# Editing a minibinder against an Rrf2 family regulator

The target is an Rrf2 family transcriptional regulator from Lachnospiraceae, and the binder is a helical minibinder of 77 residues. Every structure and binding effect described here is computed, and none is measured in a laboratory.

Target sequence: MITNETDYAIRIIRALEDGQVHSVKVLCEEENIPLKFAYKILGKLRDAGIVSSTSGVHGGSRLIGDLRQFTLLDLMGILENRSELRKCLTPGYRCDWKDKKNCSCQVQEGLLKIQKKIDRELSRYTIYDLLHGNPDLKE

Starting binder sequence: SMLLFRIALFRAERAIERGEPDAAERLRRLREEYRRERRERARSDPAWRRIRRLYRRFLRRYRGELRRNPELRRVLQ

Predicted structure:
């Protein structure tokens, strides 16, 4: 559910919170993030308008998005990280078991109810709230 | 902003995909963010072109759901 990619994205955002341009290499050393993975995540954050990039010897990344405007669920969606408990809850999924039985899946219905509760919880806090109201997320 | 548009886009996609009761409200918000960006950005702005492409892709991807649901169709009119 919370992937390594989502965890690294939160670390990157925290490191950029001062609004200053940070060298990606230095940021990765300080935050213990594999450099290649950081560039992938920064690309997604840039495309969503959360960070901006500058080139050159003094280049890097800086935070430009308002962390009070989006939640953990929104961030996971921007990173294309799924929150579904099982693959069968993904829209457009076709269950081989249901197709062969030509019937509904009681397990899917139960898991969907649980998924809605999980989505509600993932939407309760902005990224700002997570960074300032939950200091133990680094586990 | 690009961020507000992307948030509205994701929330609309999820609400429509899951058949949530607030799907029409999420679609209204997305349409409003799209119209705001159209008003505020120069036509030559690469970000505007990206927003327009994403919005058109969204409309194509969910065309079936949008056509089948009168409440959603009304939002787009």
């Amino acid at each position: 559910m919370i992937t390594n990619e989502t965890d690294y994205a939160i670390r990157i955002i925290r490191a950029l919170e001062d609004g200053q341009v940070h060298s990606v290499k230095v940021l990765c050393e300080e935050e213990n993030i594999p450099l290649k993975f950081a560039y992938k995540i920064l690309g997604k954050l840039r495309d969503a308008g959360i960070v901006s990039s500058t080139s050159g010897v003094h280049g890097g990344s800086r935070l430009i998005g308002d962390l009070r405007q989006f939640t953990l669920l929104d961030l996971m969606g921007i990173l294309e990280n799924r929150s579904e408990l099982r693959k069968c809850l993904t829209p457009g999924y076709r269950c081989d078991w249901k197709d062969k039985k030509n019937c509904s899946c009681q397990v899917q219905e139960g898991l969907l109810k649980i998924q809605k509760k999980i989505d509600r919880e993932l939407s309760r806090y902005t990224i700002y709230d997570l960074l300032h109201g939950n200091p133990d997320l680094k586990e | 902003s690009m961020l507000l548009f992307r948030i509205a886009l994701f929330r609309a996609e999820r609400a429509i995909e899951r058949g949530e009761p607030d799907a029409a409200e999420r679609l209204r918000r997305l349409r409003e963010e799209y119209r705001r960006e159209r008003r505020e950005r120069a036509r030559s702005d690469p970000a505007w072109r990206r927003i327009r492409r994403l919005y058109r892709r969204f409309l194509r991807r969910y065309r079936g759901e949008l056509r089948r649901n009168p409440e959603l169709r009304r939002v787009l009119q």

The starting design meets the target mainly through helix 1. At the start of that helix, binder M2 rests on target A48 and G49. Binder L3 forms a backbone-to-backbone hydrogen bond with target A48 and lies against I50, G65 and F70. Further along, binder I7 touches target F70, and binder F10 covers target L73, D74 and G77.

Charged residues follow. Binder R11 forms a salt bridge with target D74, R14 leans on target L73, E17 on target P91, and R18 pairs with target E84 and D119. In helix 3, binder R61 sits near a like charge, target R82.

Each trial edits the best binder so far, called the reference, and is compared with it. The starting design is the first reference.

## Trial 1: R14Y

On this binder, R14Y is predicted to loosen binding greatly. The arginine, in helix 1, lies against target L73. With tyrosine there, the model cannot place the binder reliably, so there are no new contacts to explain the loss. The edit is dropped.

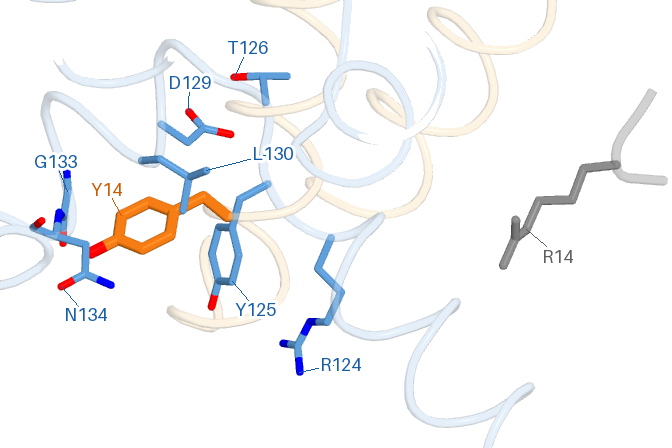
R14Y laid onto the earlier design's pose near target R124, Y125, D129 and L130, with the old side chain gray, the new one orange and target residues blue. These views use one predicted model apiece and draw its polar contacts as dashes; a bond that most other predictions lack is treated as absent in the text.

## Trial 2: R14K

R14K is predicted to be about neutral for binding. Lysine keeps the positive charge and trades arginine's contact with target L73 for a salt bridge to target D119. The exchange appears roughly even, and the reference keeps R14.

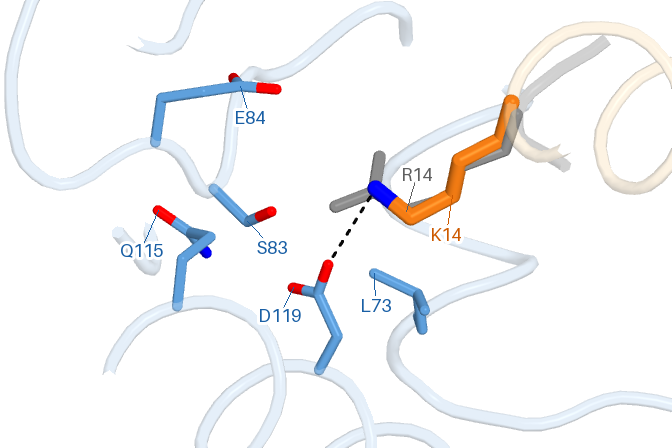
R14K with target L73, S83, E84, Q115 and D119.

## Trial 3: I7V

Our model estimates that I7V boosts binding. Isoleucine in helix 1 presses on target F70, whereas valine, one carbon smaller, only grazes target Q69, F70, D74 and I78. Elsewhere, binder R14 gains a salt bridge with target E84. The smaller side chain may let the helix settle more comfortably, though its own contacts do not explain the gain. This design becomes the reference.

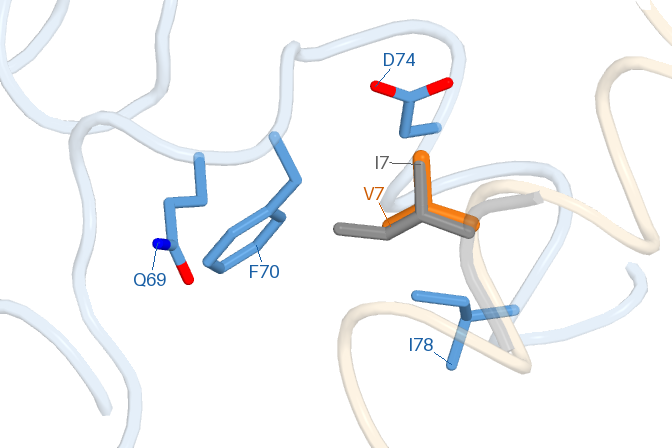
I7V with target Q69, F70, D74 and I78.

## Trial 4: P70A

Judged against the reference, P70A confers essentially no change in predicted binding. Neither proline nor alanine at this helix 4 position holds a steady contact with the target. Binder R14 loses its hydrogen bond to target S83 and its salt bridge with E84, which suggests that those links count for little. P70 stays.

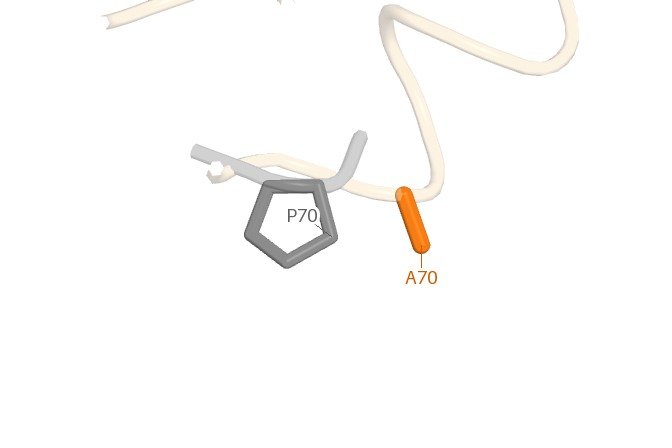
P70A, with no target residue close enough to draw.

## Trial 5: R14Y and E20L

With R14Y and E20L together, the binder is expected to hold the target more tightly. In the reference, R14 lies on target L73, hydrogen bonds to S83 and pairs with E84 and D119. Tyrosine gives up the salt bridges and the S83 bond, but lies against L73 and D119 and hydrogen bonds to D119. A ring tipped with a hydroxyl suits a spot where a nonpolar side chain adjoins an acidic one.

In a binder loop, E20 only brushes target K116, and L20 makes no lasting contact. Binder R18 now rests on target P91, while also approaching the like charge of target R82.

R14Y alone fares badly in trial 1, but here both V7 and L20 accompany it. Its effect seems to depend on context, and the gain cannot be assigned to one edit. Both edits enter the reference.

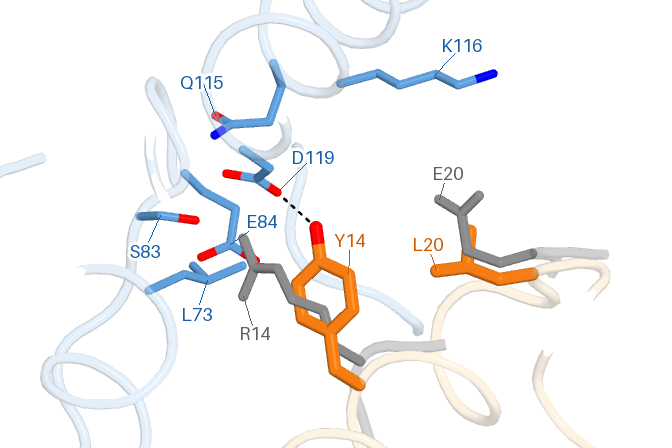
R14Y and E20L with target L73, S83, E84, Q115, K116 and D119.

## Trial 6: L3V

L3V is unfavorable for predicted binding. Valine keeps the backbone hydrogen bond from helix 1 to target A48 and the contact with F70, but no longer reaches I50 or G65. New contacts from binder R6 to target I78 and binder V7 to target D74 do not compensate. Leucine's extra reach probably fills this nonpolar patch better, and L3 stays.

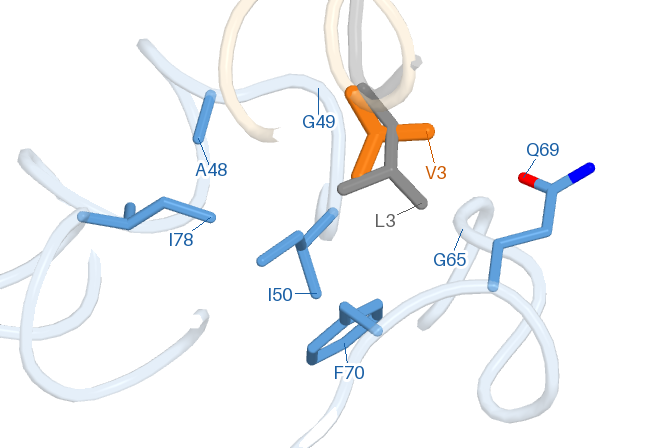
L3V with target A48, I50, G65 and F70.

## Trial 7: R68A

The model estimates that R68A leaves binding about the same. This helix 3 position has no stable contact with the target as either arginine or alanine, so the interface has little to lose or gain. The reference is unchanged.

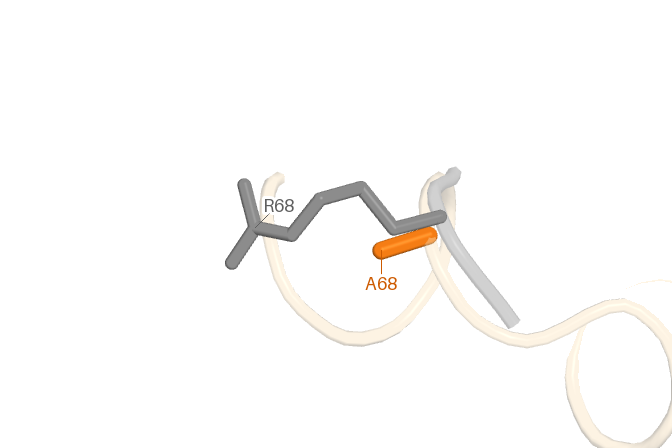
R68A, with no target residue near enough to be shown.

## Trial 8: R6Y and V7L

Compared with the reference, R6Y and V7L confer greatly diminished binding in the prediction. Both sit in helix 1. Tyrosine rests on target A48, as arginine does, but lacks the charge. Leucine turns valine's light touches into firm contact with target Q69, F70 and D74. Binder R11 gains a hydrogen bond to the backbone of target Q69, while binder L4 loses its contact with that residue.

Extra bulk may shift the helix, but either edit could be responsible. Neither is kept.

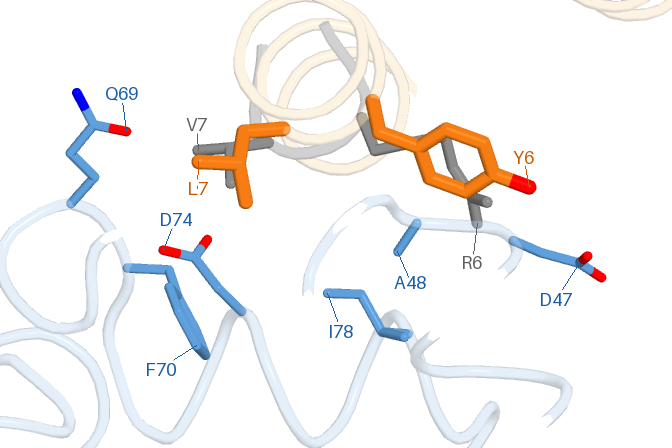
R6Y and V7L with target D47, A48, Q69, F70, D74 and I78.

## Trial 9: F10M

F10M is predicted to make the binder hold more loosely. Phenylalanine, in the middle of helix 1, spans target L73, D74 and G77. Methionine keeps D74 and G77 and reaches I78, but leaves L73, as does binder Y14. Glycine has no side chain, so the target surface at G77 plausibly suits a broad, flat ring better than a flexible chain. F10 is retained.

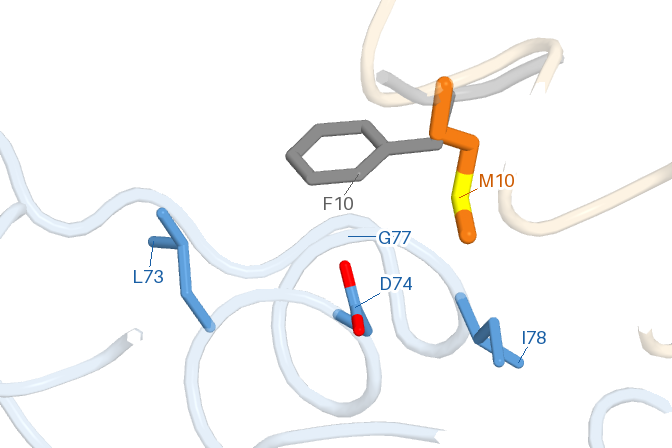
F10M with target L73, D74, G77 and I78.

## Trial 10: R6G

R6G is computed to be strongly unfavorable for binding. Removing the side chain removes the contact with target A48, and binder Y14 no longer lies against target D119. Glycine also tends to destabilize helices, so the damage may extend along helix 1. The reference keeps R6.

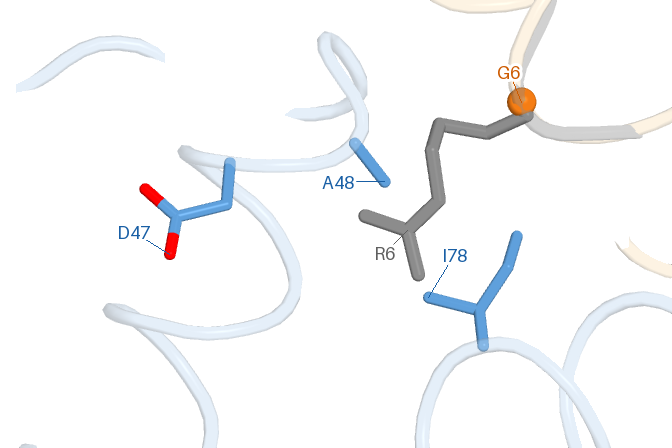
R6G with target D47, A48 and I78.

## Trial 11: Y14Q

Our model estimates that Y14Q diminishes binding. Glutamine only skims target L73 and D119, and tyrosine's hydrogen bond to D119 disappears. Elsewhere, binder V7 settles on target D74, and binder R18 moves away from target R82 and hydrogen bonds to the backbone of target L89. These changes apparently cannot replace the ring and its hydroxyl, so Y14 stays.

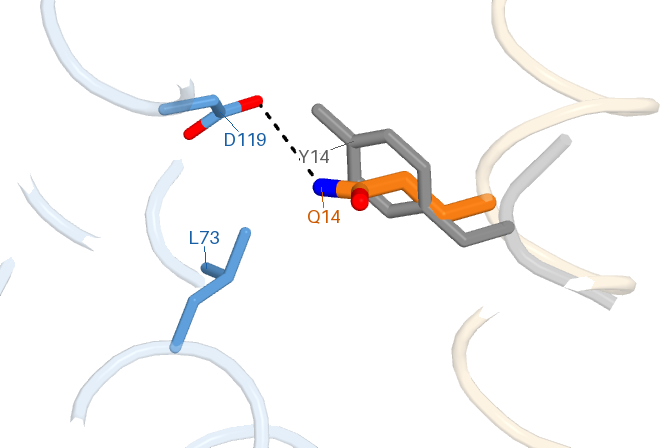
Y14Q with target L73 and D119.

## Trial 12: Y14W

Against the reference, Y14W confers weaker predicted binding. Tryptophan preserves the contact with target L73 and D119 but not the hydrogen bond to D119. Together with the glutamine result, this suggests that aromatic bulk or polarity alone falls short here, and that the placement of tyrosine's hydroxyl matters. The edit is not kept.

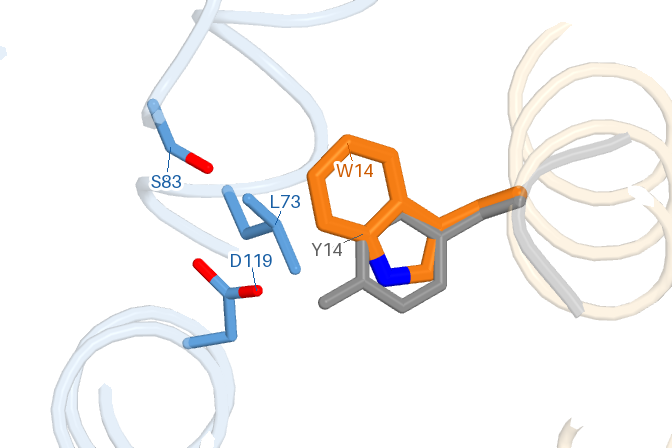
Y14W with target L73, S83 and D119.

## Trial 13: R11D

With R11D, the binder is expected to bind far more loosely. The salt bridge from helix 1 to target D74 gives way to two negative charges side by side, the likely cause of the loss. Binder E17 gains a salt bridge with target R82, and binder R18 moves away from that arginine, but neither change rescues the design. R11 remains.

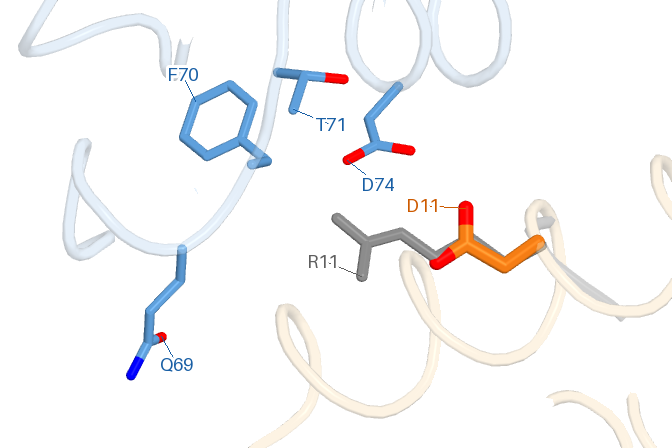
R11D with target Q69, F70, T71 and D74.

## Trial 14: L54R

L54R is predicted to be favorable for binding. Leucine at this helix 3 position makes no steady contact with the target. Arginine, longer and positively charged, reaches target D47 and forms a salt bridge. It appears to extend the interface without disturbing helix 1, and this design becomes the reference.

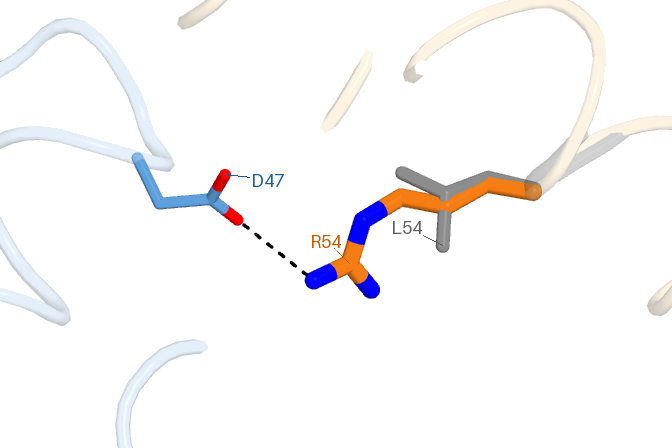
L54R with target D47.

## Trial 15: L3N

The model estimates that L3N sharply reduces binding. Leucine lies against target I50, G65 and F70, while with asparagine no dependable binding arrangement emerges. There are no new contacts to read, but a short polar amide is plausibly a poor match for that nonpolar patch. The edit is discarded.

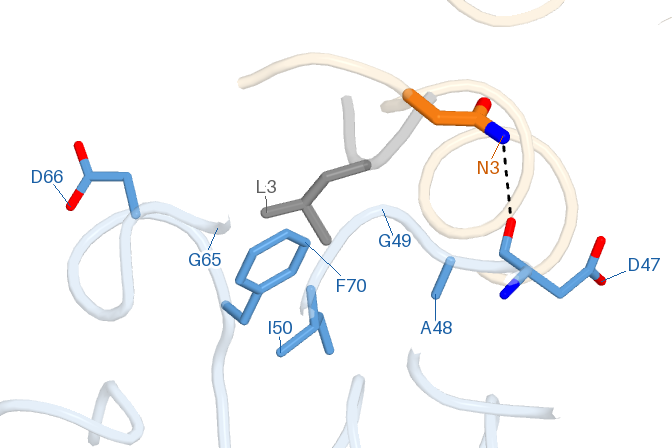
L3N with target A48, I50, G65 and F70.

## Trial 16: L3R

Judged against the reference, L3R confers much weaker predicted binding. Again the model finds no trustworthy placement for the binder. Arginine has ample length, but would bring a charge to leucine's place against target I50 and F70. The valine, asparagine and arginine results together suggest that this position needs both reach and nonpolar character. L3 stays.

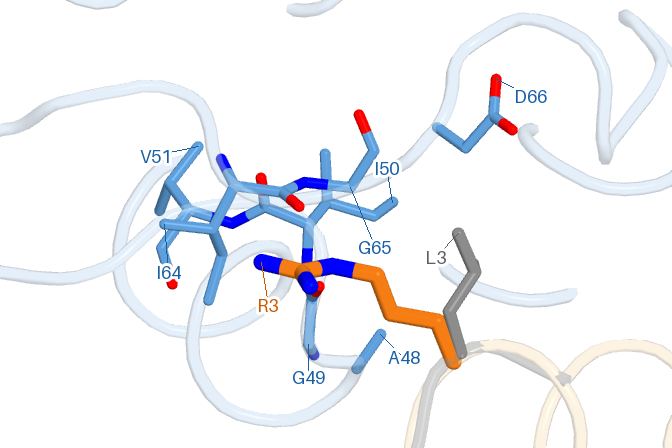
L3R laid onto the earlier design's pose, with target A48, G49, I50, V51 and G65.

## Trial 17: L4V and R54H

Together, L4V and R54H are predicted to loosen binding. In helix 1, valine only grazes target Q69, where leucine makes firm contact. In helix 3, histidine, shorter and usually uncharged, replaces the salt bridge to target D47 with a hydrogen bond. Binder R18 gains a salt bridge with target D119. Either edit could account for the decline, and neither is carried forward.

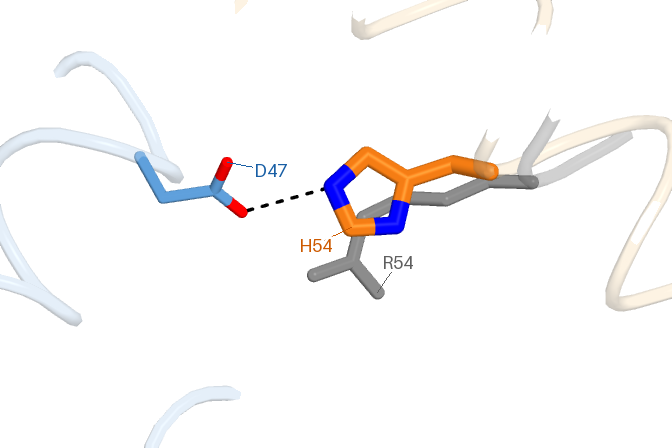
R54H with target D47.

## The final design

The best design is the reference from trial 14, carrying I7V, R14Y, E20L and L54R. It is predicted to bind far better than the start, and its interface is modelled with confidence.

Final binder sequence: SMLLFRVALFRAEYAIERGLPDAAERLRRLREEYRRERRERARSDPAWRRIRRRYRRFLRRYRGELRRNPELRRVLQ

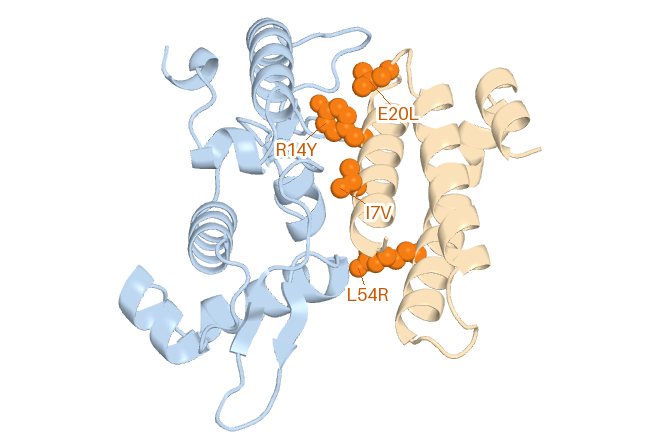
The whole final complex, with the target pale blue, the binder pale orange and the side chains that differ from the start as orange spheres.

## What this target wants from a binder

The predictions favor a helix that combines well-fitted nonpolar side chains with partners for the target's acidic residues. Binder position 3 does best with leucine against target I50, G65 and F70, and position 10 prefers phenylalanine to methionine across target L73, D74 and G77. Between them, position 7 favors the small valine. With V7 and L20 present, position 14 favors tyrosine, which lies on target L73 and hydrogen bonds to D119.

Positive charge is favored at binder position 11, opposite target D74, and at position 54, opposite target D47. In the final model, binder R6 and R50 also pair with D47, and binder R18 pairs with target E84. Binder M2, L4 and E17 add contacts, though none is tested alone.

The predictions argue against a shorter, polar or charged residue at binder position 3, glycine at 6, combined R6Y and V7L, and a negative charge facing target D74. Alanine at binder position 68 or 70, where there is no steady target contact, makes little predicted difference.